# Designing a minibinder against a NifU-like protein

The target is the NifU-like protein from [Eubacterium] brachy.

Target sequence: MGETINNIKAILDQIRPFLQRDGGDIEFVEYIEDKKTVVVKLQGACSGCPGAQMTLKGVVENVMKEALPEDVQYVEAVAF

Starting design: SRELKKKVFRAQIRVLRSMLRSASPSERREIRRYLEFLREIAEKFKDEDPELTREYYDVLREANQ

Predicted starting complex, target first:
């Protein structure tokens, strides 16, 4: 459990700089183990740009699935 | 860890490659921008895993077609 969350955060750290070039950001919110779901918050310019959000959500979710296939199947984005 | 970083890099280039097949012009531009961001990372693995670096450049070439 703790190791899985640390790996999720490390993956987000690797992706975050790309988002930050456009004034965006991505924040870990929680991991729902029984649903294999990572919940994140997309912030900044990319949160208001639907096309960019769809592209970034697609990348984040699929990267997580490939890197942690036994632990992650879905990534959900929330707005506050 | 270094092994997780390489695994994540590999996942990123493969996901971007699969997205190219159905990418709109704006999505294709974003994929190219992401690949350029990844170039420095690809070069760090050049000596350790030249096949992975070759795979990266194959995807970059495909994105520029």
């Amino acid at each position: 459990m703790g190791e899985t969350i640390n790996n999720i955060k490390a993956i987000l750290d690797q992706i975050r700089p790309f988002l930050q070039r456009d004034g965006g950001d991505i924040e870990f919110v929680e991991y729902i183990e029984d649903k294999k779901t990572v919940v994140v918050k997309l912030q900044g310019a990319c949160s208001g740009c639907p096309g960019a959000q769809m592209t970034l959500k697609g990348v984040v979710e699929n990267v997580m699935k490939e890197a942690l296939p036994e632990d992650v199947q879905y990534v959900e984005a929330v707005a506050f | 860890s270094r092994e997780l970083k390489k695994k994540v890099f590999r996942a990123q280039i493969r996901v971007l490659r699969s997205m190219l097949r159905s990418a709109s012009p704006s999505e294709r531009r974003e994929i190219r921008r992401y690949l350029e961001f990844l170039r420095e990372i690809a070069e760090k693995f050049k000596d350790e895993d030249p096949e992975l670096t070759r795979e990266y450049y194959d995807v970059l070439r495909e994105a520029n077609q």

All structures and outcomes described here are computed predictions, not laboratory measurements.

## A11V

The first candidate puts valine in place of the binder's Ala11, which rests against the target's Val63 and Glu66 from the first helix. The replacement is predicted to reduce affinity. Valine keeps both partners, but the binder's Val15 loses touch with target Val63, so the branched side chain may shift how the helix sits. The starting design remains the running best.

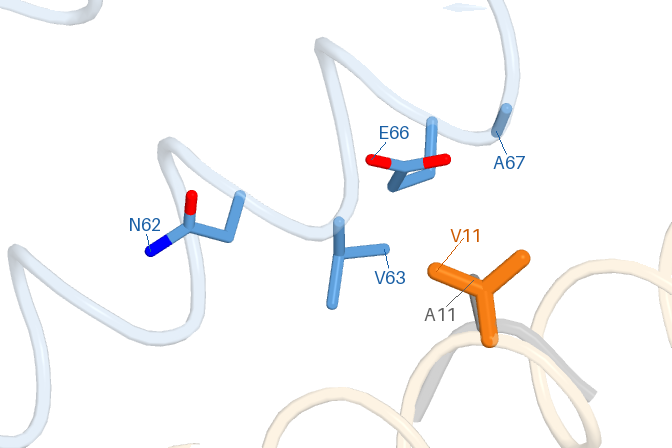
A11V beside target Val63 and Glu66, with the old side chain gray, the new one orange and target residues blue. Only one of the repeated predictions is pictured each time, with dashes for its possible hydrogen bonds; only those that persist from model to model count as bonds in the text.

## Q12R

The binder's Gln12, also in the first helix, lies against target Val63 and here becomes arginine. The predicted consequence for complex formation is a large loss. No reliable bound arrangement emerges, so there are no new contacts to read. A long, charged side chain may be hard to accommodate beside a nonpolar valine.

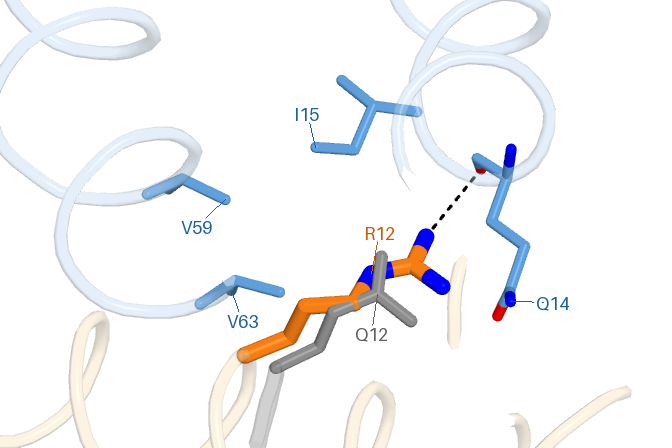
Q12R with target Gln14, Ile15, Val59 and Val63.

## R14Q and Y34M

The binder's Arg14 only grazes target Glu66, while Tyr34, in its second helix, covers target Phe18 and Val59. Replacing both gives a candidate predicted to be far worse. The binder's new Gln14 finds no lasting partner, Met34 keeps only Phe18, and Val15 loses target Val63, although Lys5 gains a backbone hydrogen bond to target Gln14. Losing the aromatic ring is a plausible cause, but the two replacements cannot be separated.

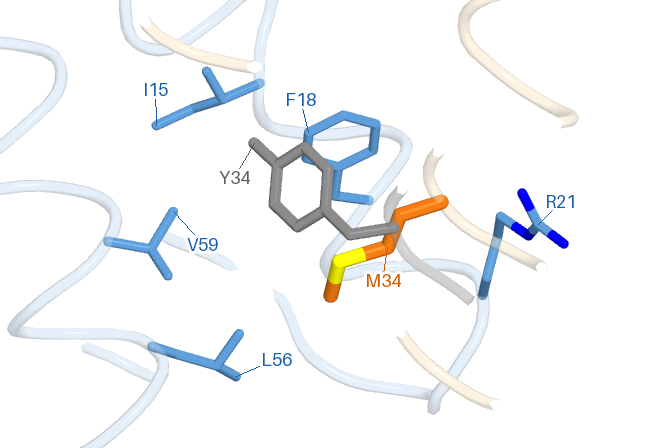
Y34M with target residues including Phe18 and Val59.

## E30F

Glu30, in the binder's second helix, sits close to another negative charge, target Asp22. Against the running best, the E30F variant wins on predicted affinity. The new ring nestles among target Phe18, Thr55, Leu56 and Val59. It probably helps twice, by removing a repulsion and by covering a largely nonpolar patch. E30F is carried forward.

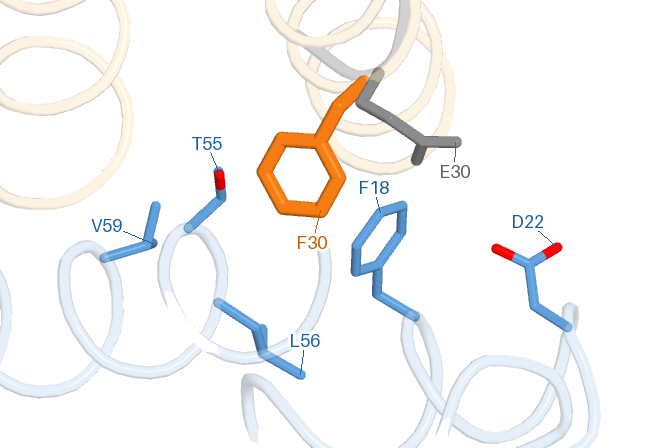
E30F with target Phe18, Asp22, Thr55, Leu56 and Val59.

## Y34F

This candidate removes only the hydroxyl of the binder's Tyr34, whose ring contacts target Phe18 and Val59. Swapped into the running best, the change impairs predicted binding. Phenylalanine keeps both partners and adds target Ile15, so the contacts do not explain the loss. The hydroxyl seems to have some value that they do not reveal.

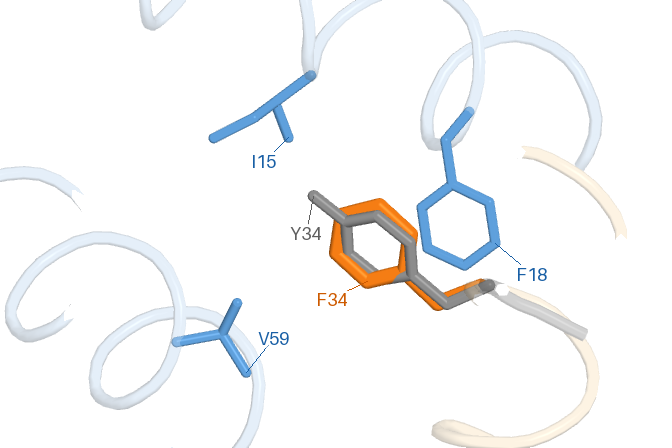
Y34F with target Ile15, Phe18 and Val59.

## V8H

The binder's Val8 meets target Ile11 and Gln14 from the first helix. Histidine here is classed as lowering the computed affinity. It keeps Ile11 but trades Gln14 for target Ala10, and its neighbors rearrange. Binder Lys5 exchanges its packing against target Gln14 for a backbone hydrogen bond, Gln12 also bonds to that residue, and Ala11 moves from target Val63 to Ala67. A compact nonpolar side chain probably fits better than a larger polar ring.

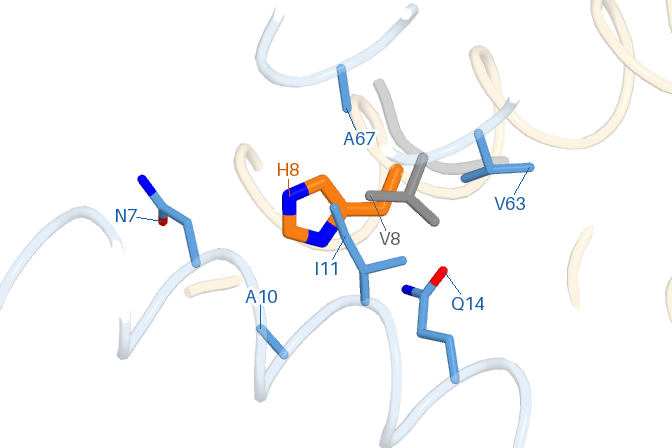
V8H with target residues including Ala10, Ile11 and Gln14.

## F9Y and V15M

Both positions are in the binder's first helix, where Phe9 has no persistent target partner and Val15 touches target Val59, Asn62 and Val63. Together the replacements bring a predicted loss in complex formation. Tyr9 stays unengaged and Met15 misses Val63, while binder Gln12 loses Val63 and Met19 loses Val59. The longer methionine may loosen this nonpolar cluster, though an effect of Tyr9 cannot be excluded.

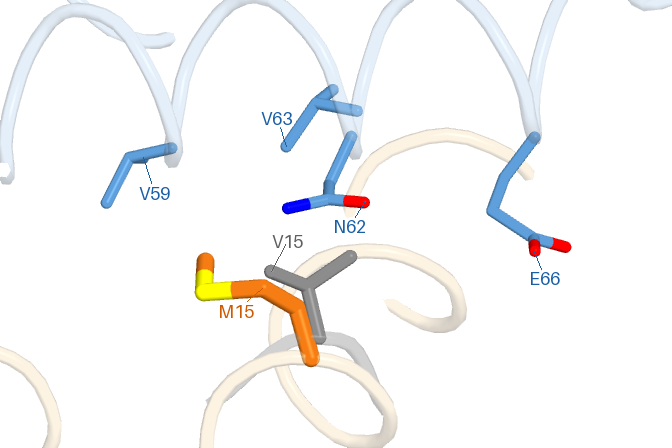
V15M with target Val59, Asn62, Val63 and Glu66.

## F30W and Y34F

The binder's Phe30 contacts target Phe18, Thr55, Leu56 and Val59, and Tyr34 shares Phe18 and Val59 with it. With both rings replaced, the prediction is worse. Trp30 gives up Thr55 and Leu56, Phe34 retains only Phe18, and binder Lys5 gains a backbone hydrogen bond to target Gln14. Tryptophan may be too large to settle in, but Y34F is already unfavorable alone, so the loss cannot be pinned on F30W.

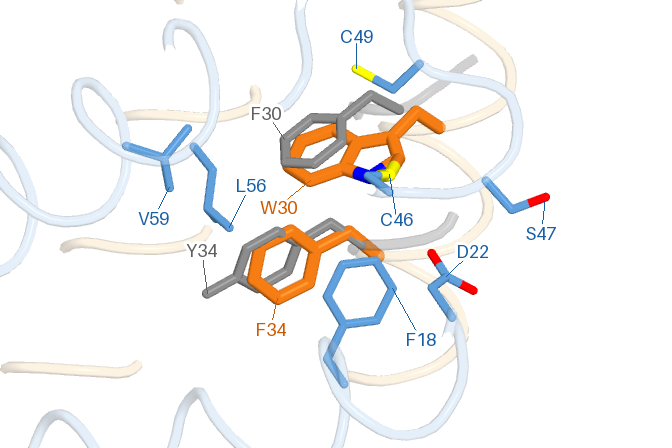
F30W and Y34F with target residues including Phe18, Leu56 and Val59.

## I13V and S18R

Neither Ile13 nor Ser18, both in the binder's first helix, keeps up a contact with the target. The double variant beats the running best on predicted affinity. Val13 remains unengaged, while Arg18 reaches target Glu66 and forms a salt bridge. That pairing of opposite charges is the likelier explanation, although neither replacement is tested alone. Both are carried forward.

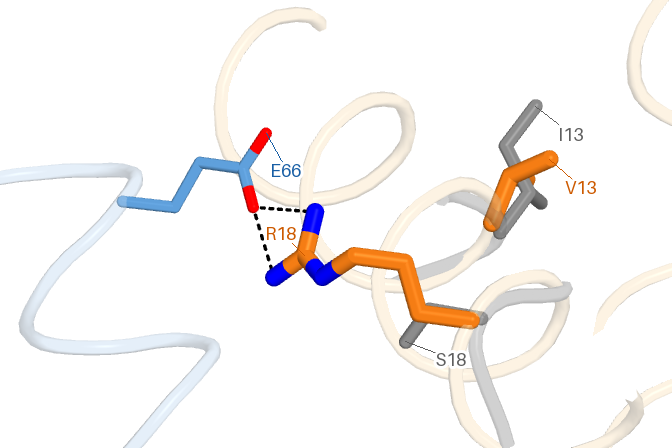
S18R and I13V, with target Glu66.

## A11K

The binder's Ala11, lying against target Val63 and Glu66, now becomes lysine. In the running best, this severely impairs predicted binding. Lysine touches Glu66 without forming a salt bridge and loses Val63. Farther away, binder Leu4 loses target Asn7 and Phe30 loses Val59, while Met19 picks up Thr55. Such scattered changes suggest that the long side chain displaces the binder, even with an opposite charge nearby.

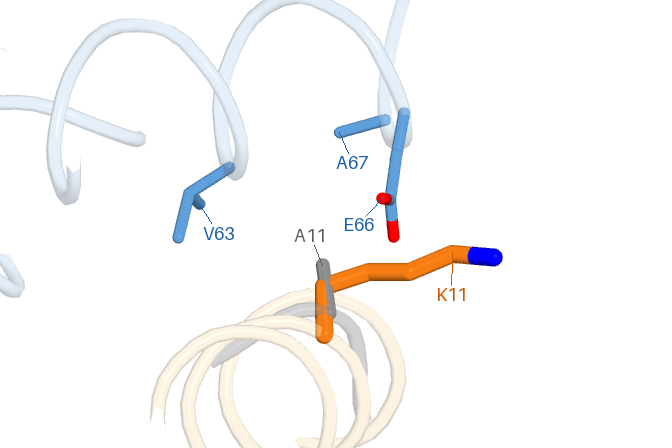
A11K with target Val63, Glu66 and Ala67.

## L16N and F37Y

Leu16, in the binder's first helix, just brushes target Val59, and Phe37, in the second, lies against target Pro17, Phe18 and Arg21. This pair of replacements is predicted to reduce affinity sharply. Asn16 has no stable partner, and Tyr37 loses Arg21 but hydrogen bonds to the backbone of target Gln14. Binder Lys5 also gains a backbone hydrogen bond to that residue, and Val15 picks up target Val59. Asparagine, polar and a poor helix former, may undermine the binder's own fold, but either replacement could be responsible.

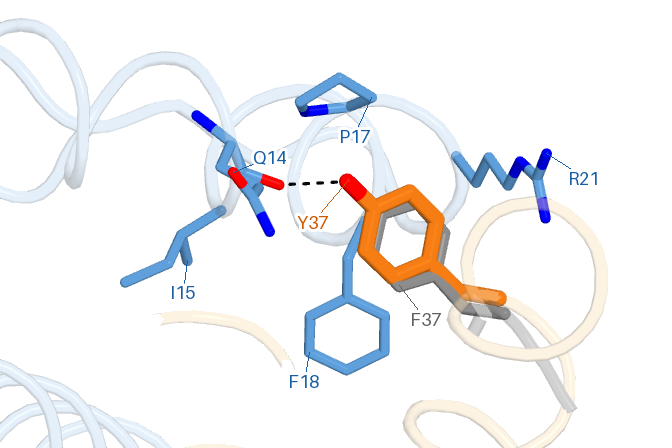
F37Y with target Gln14, Ile15, Pro17, Phe18 and Arg21.

## L4F

Near the start of the binder's first helix, Leu4 contacts only target Asn7. Phenylalanine here gives a predicted gain in complex formation. The ring keeps Asn7 and extends to target Ala10, Ile11 and the loop residue Leu68, although binder Ala11 loses target Val63. It likely covers nonpolar surface that leucine cannot reach. L4F joins the running best.

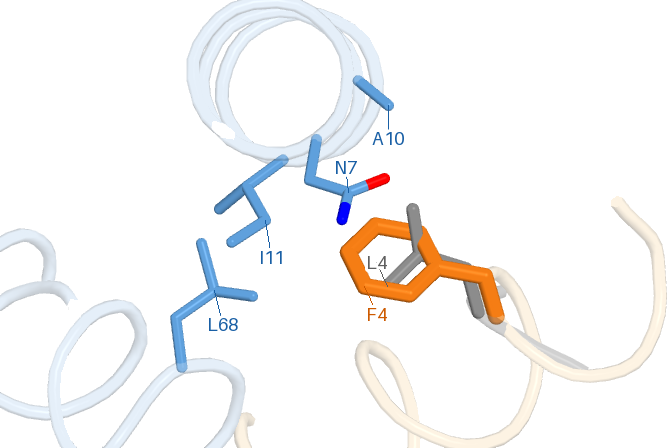
L4F with target Asn7, Ala10, Ile11 and Leu68.

## A11F

The binder's Ala11 now touches only target Glu66, and this candidate gives it an aromatic ring. The computed verdict is worse. Phe11 adds target Ala67, but binder Phe4 loses target Leu68 and Phe30 loses Val59. As with lysine, a large side chain here seems to disturb contacts on either side.

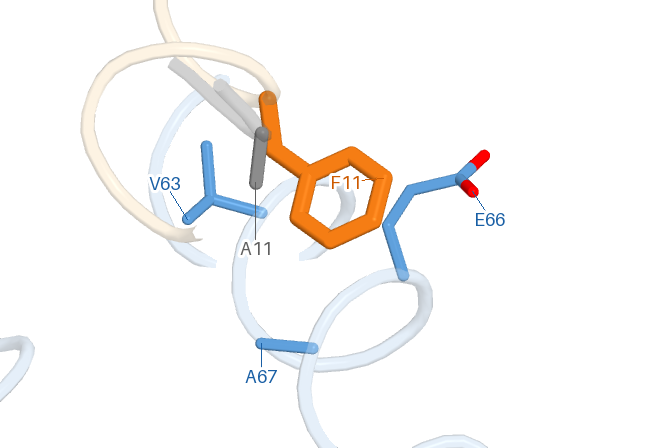
A11F with target Val63, Glu66 and Ala67.

## A11V with Phe4, Val13, Arg18 and Phe30

Valine is tried again at the binder's Ala11, whose sole partner is target Glu66. The variant roughly ties the running best on predicted affinity. Val11 adds target Val63 and Ala67, while binder Phe30 loses target Val59, and these changes may offset each other. Valine is unfavorable in the starting design, so tolerance for modest bulk appears to depend on the surrounding residues. Alanine stays.

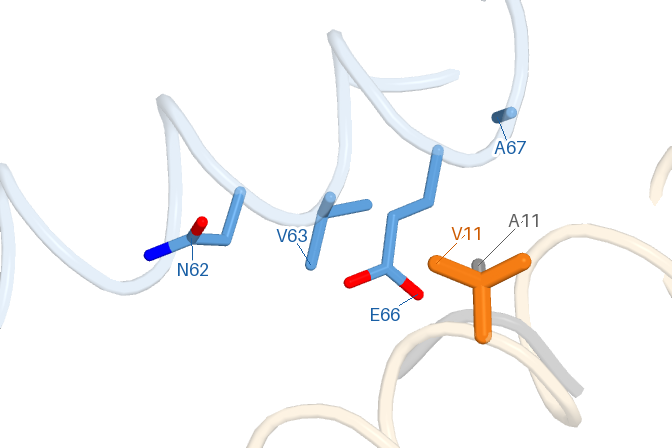
A11V with target Asn62, Val63, Glu66 and Ala67.

## E27Y

Glu27, in the binder's second helix, makes only glancing contact with target Thr55. Putting tyrosine in its place weakens predicted binding. The new side chain both leans against Thr55 and hydrogen bonds to it, and no other contact is lost. The contacts therefore leave the result unexplained, and show that an extra hydrogen bond does not guarantee a gain.

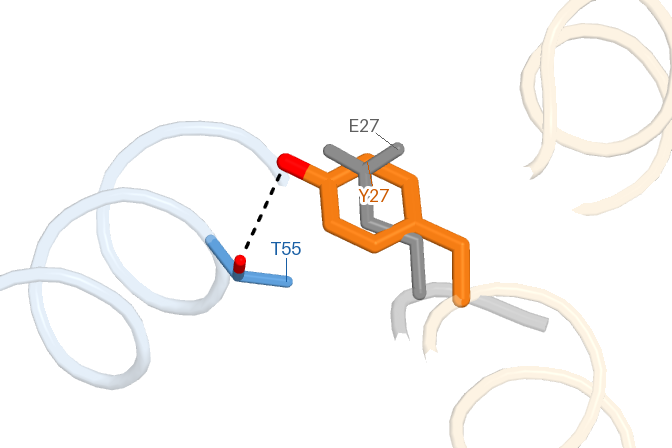
E27Y with target Thr55.

## E40D

The binder's Glu40, in the second helix, has no lasting contact with the target. Shortening it to aspartate is predicted to be about neutral for affinity. Asp40 is equally unengaged, which probably explains why side-chain length matters so little. The running best keeps glutamate.

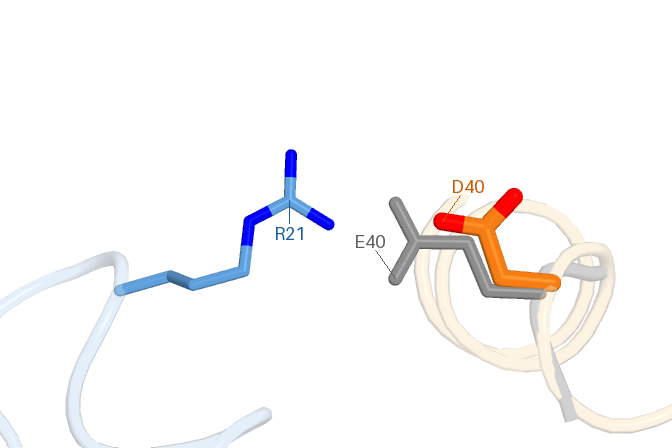
E40D with target Arg21.

## K5N and E27Q

The binder's Lys5 rests against target Gln14, and Glu27 skims target Thr55. Replacing both makes little predicted difference to complex formation. Asn5 makes a backbone hydrogen bond to Gln14, binder Gln12 also bonds to that residue, and Gln27 still only skims Thr55. These polar contacts may be worth about as much as what they replace. Neither replacement is kept.

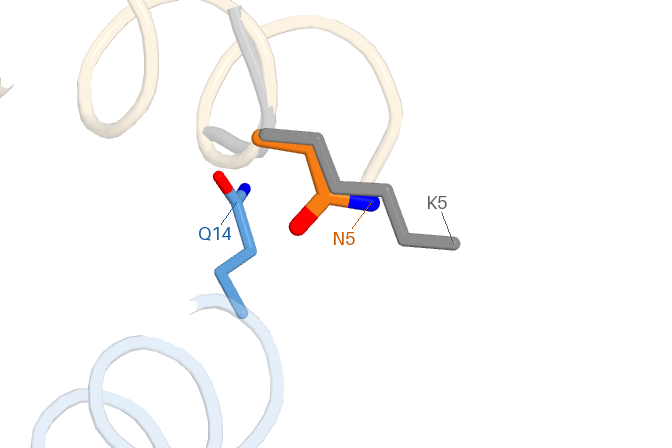
K5N with target Gln14.

## E40Q

This candidate removes the charge from the binder's Glu40, which has no regular target partner. The prediction is about the same as for the running best. Gln40 does not engage the target either, suggesting that this charge contributes little. The running best is unchanged.

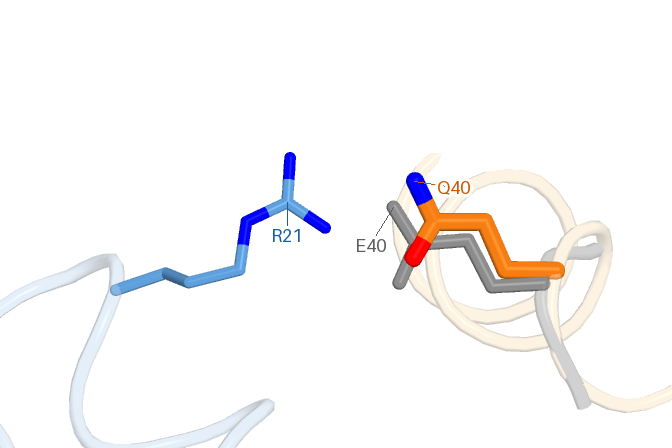
E40Q with target Arg21.

## The final design

The overall best carries L4F, I13V, S18R and E30F. It is predicted to bind far better than the starting design, and its interface is modelled with confidence.

Final design: SREFKKKVFRAQVRVLRRMLRSASPSERRFIRRYLEFLREIAEKFKDEDPELTREYYDVLREANQ

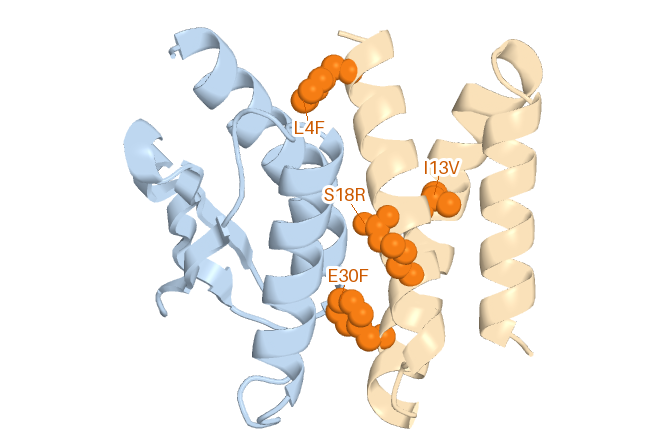
The final complex, with the target pale blue, the binder pale orange and side chains that differ from the start as orange spheres.

## What this target wants from a binder

The predictions favor aromatic rings on two largely nonpolar patches. Binder Phe4 covers target Asn7, Ala10, Ile11 and Leu68, and binder Phe30 covers target Phe18, Thr55, Leu56 and Val59. Binder Tyr34 and Phe37 also gather around target Phe18, with tyrosine preferred over phenylalanine at position 34.

Along the binder's first helix, the predictions favor compact side chains: valine at 8, alanine at 11 and, less certainly, valine at 15. Gln12 lies against target Val63, Met19 against Val59, and Lys7 hydrogen bonds to the backbone of target Ala67. Positive charges suit the acidic residues, with binder Arg18 pairing with target Glu66 and Arg33 with Asp22. Binder position 40 tolerates conservative changes.

The predictions argue against a negative charge at binder position 30, large side chains at 11, arginine at 12, histidine at 8 and tyrosine at 27. They also discourage gaining one contact at the expense of established packing elsewhere.